# Reading a minibinder interface, one variant at a time

The target is a DUF1795 domain-containing protein from Cyanobacteriota, and the binder is a helical miniprotein of 91 residues. Every structure and effect on binding described here is a model's prediction, and none has been measured.

Target sequence: MRTNQRKAIRRLMVEGIVVVAGLGLWPTMPAVAYEPVAPWQLAQGSVYSSSAGRFEIAFPTPPEVTTEDDDIEGDPVEIHLFESFTTTSQYMVAYADLPPAFLSQGATSVLDQLRDSTFDDIDIDALMASEVDVQLSNYPGRRYRYSDNDGAIDMRLYLANERAYVLVAVDSNETDVDRFISSFVLR

Starting design: MFKEYKKELLKLVSGGKPSVKGILIAMLLRRLYRLFKKLSSSSSSSSSSLRRIIRSLVSRLQRFFSHNPELQKLFQEFVQDLIREFRRRRR

Predicted structure:
């Protein structure tokens, strides 16, 4: 309703120091201990393993790991996210154990609602139109793909019993997208 | 607020049409919004890792927009509004 008026004001308020004032601490974190990957591991690809997540996948760089609390129809859900991104790419795995009441709706209904939740803030009709039913280790899932001259996107939903998995790969190099998605293994 | 900024940024990036670049930006903007929201409700013990991730994501998005001054200005305004919105909620 008031969007047009705020656009004019915004052009007068451009500053390059926004992160400093808003977050309280400007300095970068202390050096994080990052163990170097052995050269032979780089030649064979980097496989990330999560025991709690019951999966392995080849992230191009070590992922950042976070958790988020959410809910499905009032039932609490803890989402575990593993992310690696650059200015031109994003690679993500997320998992959550779903409430029994939600699971009882059946795989099609569960996957439909996970899809709608995943894309809620992303108005991307082309990606939605690409929907295909898939399986991983006989578990039901969905695949979404889009590509153009700038690269490729592959998104996967899988429902492995009580656990939902969401995979996202976006990169200018479609081969890298395919490698990430195809490297996903349930444990 | 977030949907309006997202719509304006995507219009400048892709003209409102589907594109890989536009979808990536939309996903990163959604992630940034969720991180600010989580920061505003988080305990102090989890705040430092969230701030690090937010700074990294903001920096990468700023670099992504660096070749278009109008995009850069709009994104900086968006981040300022996020900071004001979620700082206000902490009070």
């Amino acid at each position: 309703m008031r969007t047009n008026q705020r656009k004019a004001i915004r052009r007068l308020m451009v500053e390059g120091i926004v992160v400093v004032a808003g977050l309280g601490l400007w300095p970068t974190m202390p050096a994080v201990a990052y163990e170097p990957v052995a050269p032979w591991q780089l030649a064979q690809g980097s496989v990330y393993s999560s025991s709690a997540g019951r999966f392995e996948i080849a992230f191009p760089t070590p992922p950042e790991v976070t958790t988020e609390d959410d809910d499905i129809e009032g039932d609490p859900v803890e989402i575990h996210l593993f992310e690696s991104f650059t200015t031109t790419s994003q690679y993500m795995v997320a998992y959550a154990d779903l409430p029994p009441a939600f699971l009882s709706q059946g795989a099609t209904s569960v996957l439909d609602q996970l899809r709608d939740s995943t894309f809620d803030d992303i108005d991307i009709d082309a990606l939605m139109a690409s929907e295909v039913d898939v399986q991983l280790s006989n578990y039901p899932g969905r695949r979404y793909r889009y590509s153009d001259n700038d690269g490729a996107i592959d998104m996967r939903l899988y429902l492995a019993n009580e656990r939902a998995y969401v995979l996202v790969a976006v990169d200018s190099n479609e081969t890298d997208v395919d490698r990430f998605i195809s490297s996903f293994v349930l444990r | 607020m977030f949907k309006e900024y997202k719509k304006e940024l995507l219009k400048l990036v892709s003209g409102g049409k589907p594109s890989v670049k536009g979808i990536l930006i939309a996903m990163l903007l959604r992630r940034l919004y969720r991180l600010f929201k989580k920061l505003s409700s988080s305990s102090s013990s989890s705040s430092s890792s969230l701030r690090r991730i937010i700074r990294s994501l903001v920096s990468r998005l700023q670099r992504f927009f660096s070749h278009n001054p109008e995009l850069q200005k709009l994104f900086q305004e968006f981040v300022q509004d996020l900071i004001r919105e979620f700082r206000r909620r902490r009070r």

The starting design sits mainly on its second helix. Binder V20, I23, L24 and M27 meet a largely hydrophobic target patch that includes I122, I124, Y146, I153, M155 and V170. Further along, binder R30, R31 and R34 pair with acidic target residues. Helix 1 reaches the target's D121 loop, while helix 3 rests against target F85 and T87.

Each variant is built on the best design so far, the incumbent, and compared with it. Replacements always refer to the binder.

## 1. P18R/Q62I/L74E

Binder P18, in the loop before helix 2, lies against target A126 and makes a backbone hydrogen bond to target Y146. Binder Q62 and L74 have no lasting target contact.

In this model, the variant appears to bind less well, and the incumbent stays. R18 keeps the backbone bond but leaves A126. The pose moves, separating binder V20 from target I153 and binder I23 from target Y146. That lost packing may be the cost, though any of the replacements could cause it.

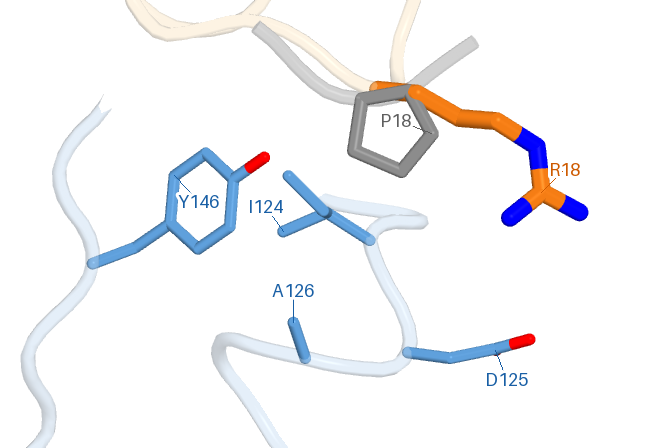
P18R beside target I124, D125, A126 and Y146, with the old side chain gray, the new one orange and target residues blue. In every panel, a dashed line is a polar contact in that particular model; only those that persist from model to model count as bonds in the text.

## 2. K7R/S46K

Neither binder K7, in helix 1, nor S46, in helix 3, touches the target consistently.

The pair seems to help predicted binding and is carried forward. The new side chains make no stable contact either, but the binder resettles: its K38 gains a salt bridge to target E68, and its R60 a hydrogen bond to target Q90. Any benefit is probably indirect, perhaps helped by extra positive charge facing an acidic target.

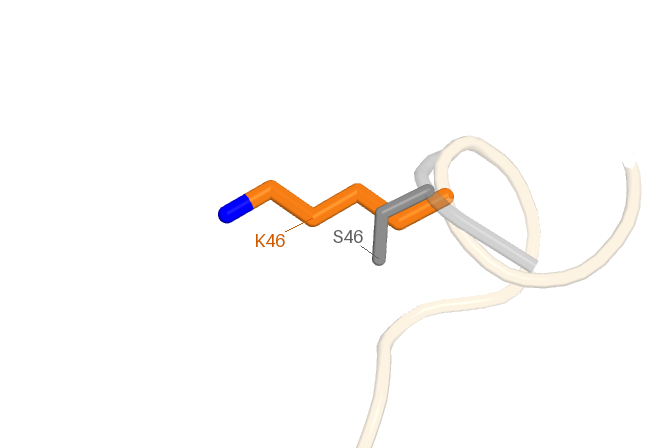
S46K, with the old binder laid onto the new pose and no target residue near enough to draw.

## 3. K3R/R34D

Binder K3 forms a salt bridge with target D121. In the incumbent's pose, binder R34 on helix 2 leans against target E15.

Grafting these replacements onto the incumbent loosens its predicted grip, so they are dropped. R3 keeps the bridge but comes near the positive target K7, while D34 puts a negative charge beside target E15. Repulsion at either site is a plausible cause. Binder R30 also slips off target I122.

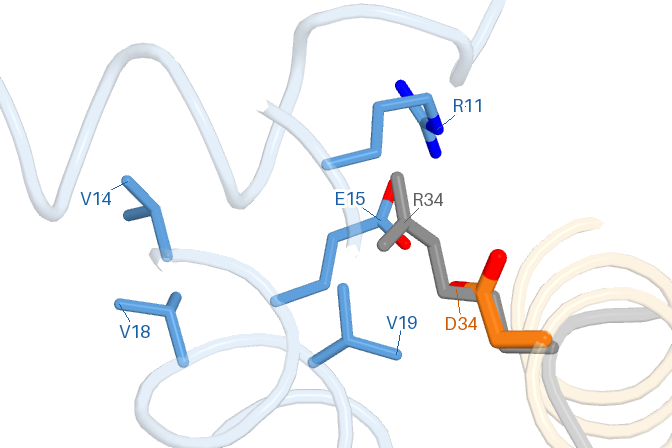
R34D among target R11, V14, E15, V18 and V19.

## 4. S19A/L28V/R30H

Binder S19 grazes target Y146 and D148, and binder L28 grazes target G22 and Q90. Binder R30 does much more: it hydrogen-bonds to the backbone of target S117 and D120, lies along target D121 and I122, and forms a salt bridge with D121.

The model makes this variant a far poorer binder, and it is discarded. A19 only brushes target D148, V28 loses touch, and H30 retains just the packing on target D121. Histidine is shorter than arginine and mostly uncharged, making R30H the likeliest, though not isolated, cause.

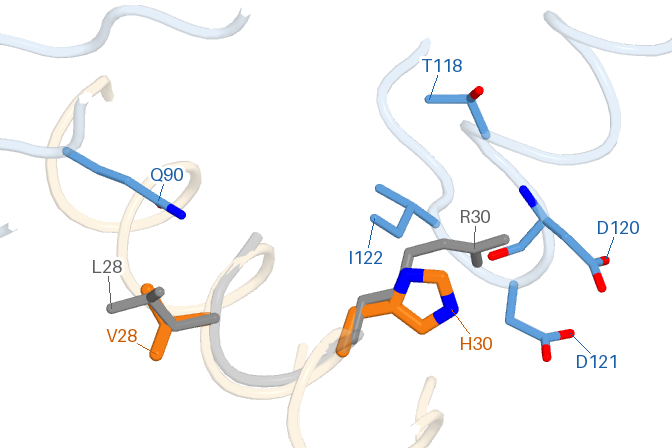
R30H and L28V near target Q90, T118, D120, D121 and I122, with the old binder laid onto the new pose.

## 5. V20P/L35Q/S49K

Binder V20, at the start of helix 2, nestles against target Y146, S147, D148, G151 and A152, with a backbone hydrogen bond to D148. Binder L35 and S49 hold no regular contact.

These replacements seem to favor binding in the prediction, and the variant becomes the incumbent. P20 gives up the backbone bond and S147 but reaches target I153, and proline is usually comfortable at a helix's start. Q35 hydrogen-bonds to target E68 and K49 to the backbone of target T67, while binder R34 gains a salt bridge to target D70. Better anchoring along this acidic strand may explain the gain, but the credit cannot be divided.

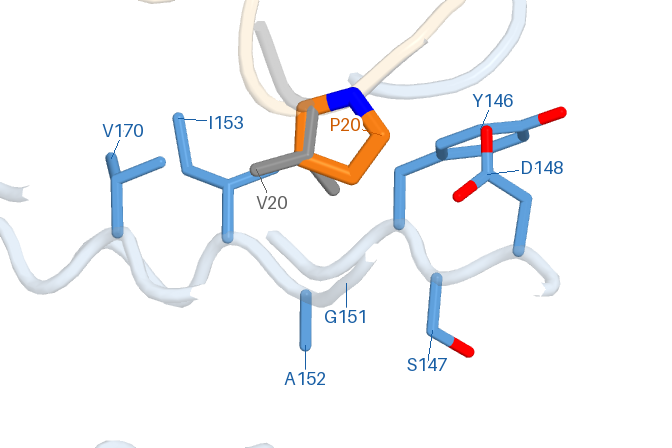
V20P against target Y146, D148, G151, A152 and I153, with the old binder laid onto the new pose.

## 6. P18R/I23M

Binder P18 now rests on target A126 and Y146. Binder I23 fits against target I124, L127 and I153.

Adding this pair leaves the modelled grip about the same, and the incumbent stands. R18 keeps both contacts and adds a salt bridge to target D125, while M23 trades target L127 for Y146. Helix 1 also exchanges contacts around target D121, so gains and losses may cancel. Arginine at 18 thus appears tolerable in this setting.

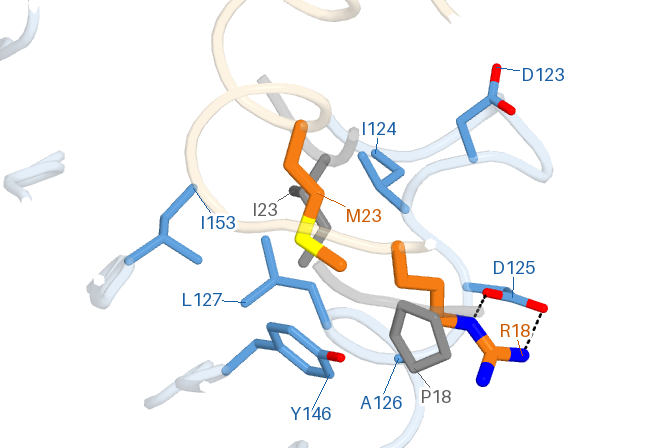
I23M and P18R near target I124, D125, A126, L127, Y146 and I153.

## 7. Q35Y/R60K

Binder Q35 hydrogen-bonds to target E68. Binder R60, on helix 3, lies on target F85 while forming a salt bridge with target E83 and a hydrogen bond with target Q90.

Predicted binding comes out weaker, so neither replacement is kept. Y35 preserves the E68 bond and adds contact with target V19. K60 stays on F85 but abandons E83 and Q90 for target E64, and binder R31 and R34 lose salt bridges. Lysine may be unable to engage several partners as arginine's broad tip does, though the bulky tyrosine could also disturb the pose.

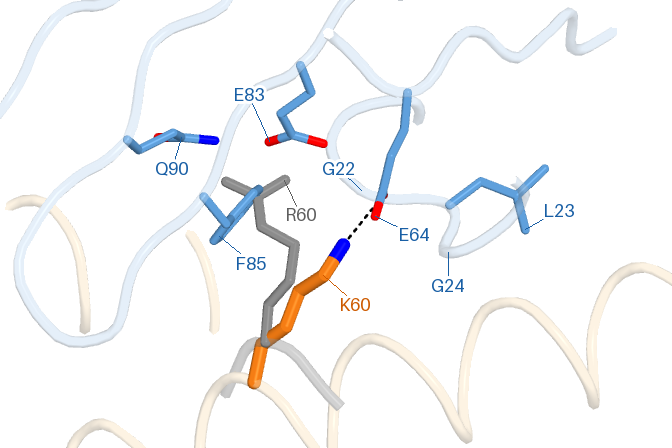
R60K near target E64, E83, F85 and Q90.

## 8. R30K/K38P

Binder R30 bonds to the backbone of target S117 and D120 and presses against D120 and I122. Binder K38 bonds to the backbone of target D69 and touches target D70.

The pair seems to hurt binding in the model and is set aside. K30 keeps the backbone bonds but loses I122, and P38 has no lasting contact. Proline removes a hydrogen-bond donor and may distort helix 2, so the loss need not come from position 30.

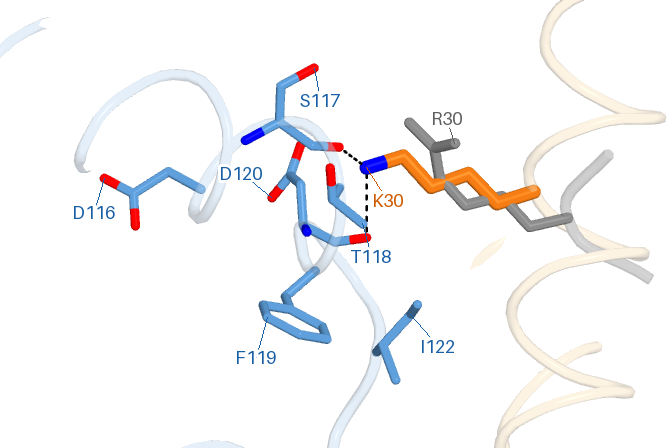
R30K beside target S117, T118, D120 and I122.

## 9. M27H/Q35N/R84D

Binder M27 sits against target I122 and M155, and binder Q35 bonds to target E68. Binder R84, on helix 4, has no consistent partner.

Grafted onto the incumbent, this set weakens the computed hold and is not retained. H27 exchanges hydrophobic packing for a hydrogen bond to the backbone of target T118. The shorter N35 hardly reaches E68, and D84 remains unengaged. A polar ring probably suits the greasy patch poorly, although the missing E68 bond may also matter.

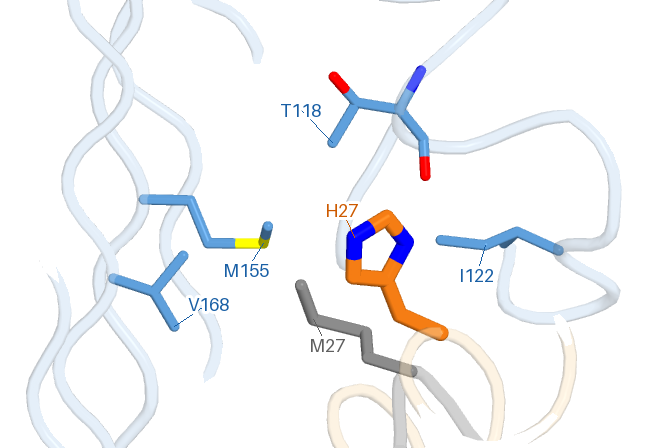
M27H among target T118, I122, M155 and V168.

## 10. R60M/Q80Y

Binder R60 links target E83, F85 and Q90, whereas binder Q80 has no stable target contact.

In this model, the variant appears to bind worse, leaving the incumbent in place. Y80 finds no partner, and M60 keeps only the packing on F85. Both lysine and methionine at 60 lose E83 and Q90, which suggests that arginine's polar contacts matter, though neither is tried alone.

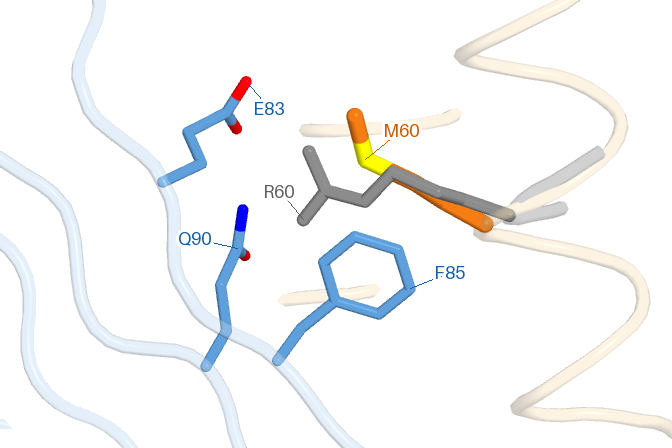
R60M beside target E83, F85 and Q90.

## 11. F64M

Binder F64, on helix 3, lies against T87 and T88 in a target loop.

This single replacement seems to help predicted binding and joins the incumbent. M64 touches only T87, and in the adjusted pose binder K38 gains a salt bridge to target D70. The local contacts do not explain the gain, but a slimmer, flexible side chain may let the binder settle better elsewhere.

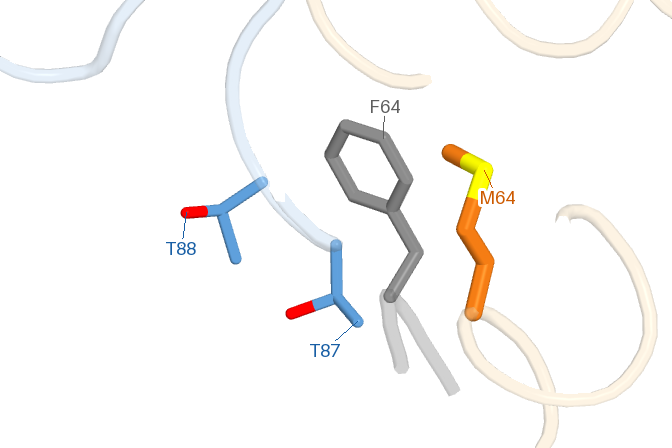
F64M next to target T87 and T88.

## 12. K21L/I53N/S56R

Binder K21 and S56 have no regular partner, and binder I53 only skims target T67 and E68.

With these replacements the predicted grip is essentially unchanged, and they are not carried forward. L21 meets target T88, N53 bonds to the backbone of target T67, and R56 brushes target T66. Meanwhile, binder I23 loses target L127 and binder M27 loses target V168. Additions at the rim may simply offset losses in the center.

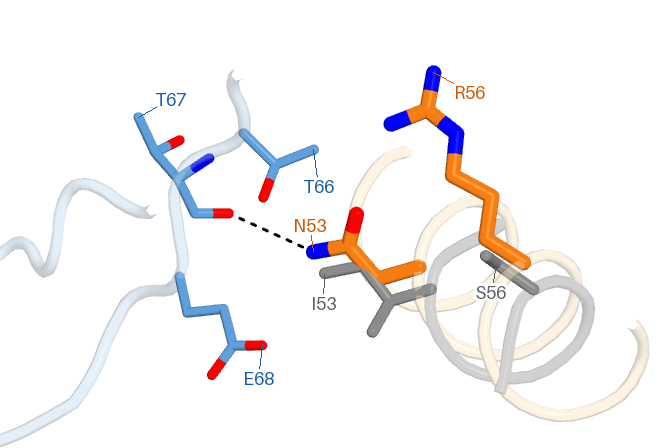
I53N and S56R near target T66, T67 and E68.

## 13. K38V

Binder K38 bonds to the backbone of target D69 and forms a salt bridge with target D70.

The model favors the incumbent over this variant for binding, so lysine stays. V38 touches D69 but makes neither polar interaction. As the only replacement, it gives direct support to the idea that this acidic spot prefers a long, positive side chain, in keeping with the earlier K38P variant.

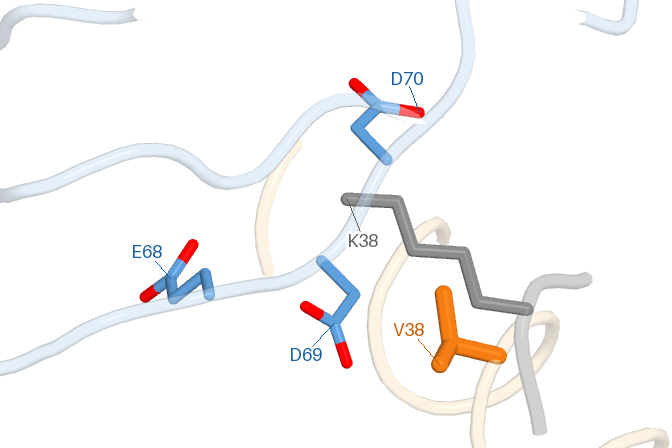
K38V beside target E68, D69 and D70.

## 14. K6A/M27Y

Binder K6 bonds to the backbone of target D121 and touches target I122. Binder M27 contacts target I122, M155 and V168.

The pair seems to harm modelled binding and is dropped. A6 keeps I122 but loses the hydrogen bond, and Y27 retains only M155. Like histidine, tyrosine may be too rigid to follow the surface that methionine covers, although K6A could share the blame.

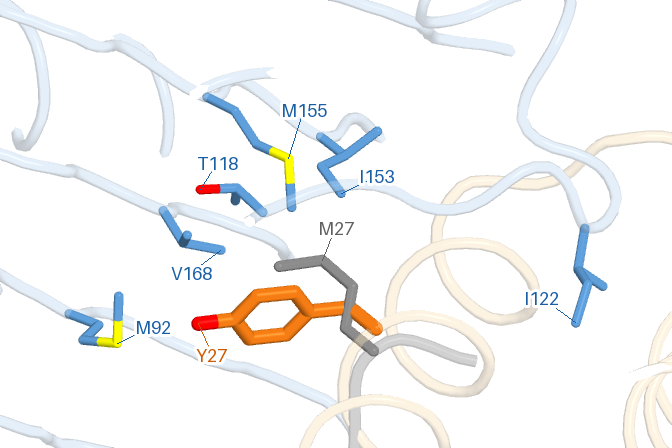
M27Y among target I122, I153, M155 and V168.

## 15. K49I/I53L/K73E

Binder K49 hydrogen-bonds to the backbone and side chain of target T67. Binder I53 lightly touches target T67 and E68, and binder K73 has no lasting contact.

Grafting this set loosens the predicted grip, and the incumbent remains. I49 and E73 hold no target contact, and L53 only brushes E68. Losing the T67 anchor is the simplest explanation, though reduced positive charge may contribute.

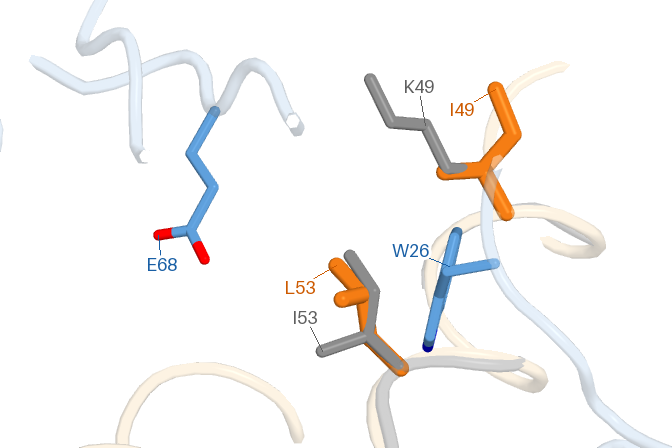
K49I and I53L near target W26 and E68, with the old binder laid onto the new pose.

## The resulting design

The best design carries K7R/V20P/L35Q/S46K/S49K/F64M. It is predicted to bind far better than the start, and the model is confident of its interface.

Final design: MFKEYKRELLKLVSGGKPSPKGILIAMLLRRLYRQFKKLSSSSSSKSSKLRRIIRSLVSRLQRMFSHNPELQKLFQEFVQDLIREFRRRRR

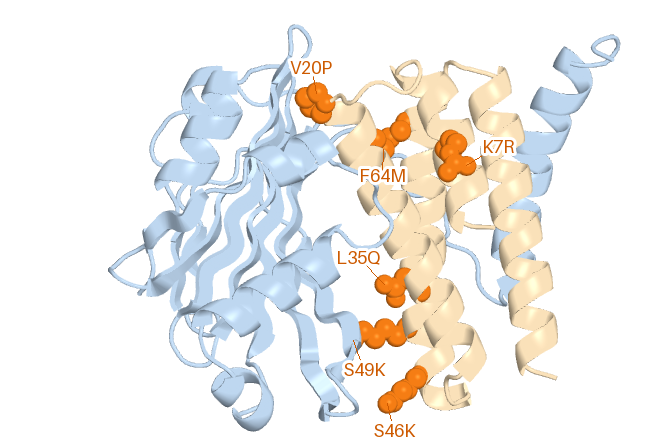
The final complex, with the target pale blue, the binder pale orange and side chains that differ from the start as orange spheres.

## What this target wants from a binder

The predictions favor a hydrophobic face on helix 2. Binder P20, I23, L24 and M27 cover the target patch around I122, Y146, I153, M155 and V170, with flexible methionine preferred to a ring at 27.

Around that face, they favor long, positive or hydrogen-bonding side chains. Binder K6 and R30 hold the target's S117 to I122 stretch, while binder R31, R34, Q35, K38 and K49 engage target T67 to D70. On helix 3, arginine at 60 links target E83, F85 and Q90, and methionine at 64 fares better than phenylalanine.

The predictions argue against placing like charges together, shortening the polar anchors or making them hydrophobic, and adding rim contacts at the expense of central packing. Only the preferences at 38 and 64 rest on single replacements; the others are inferred from contacts and grouped changes.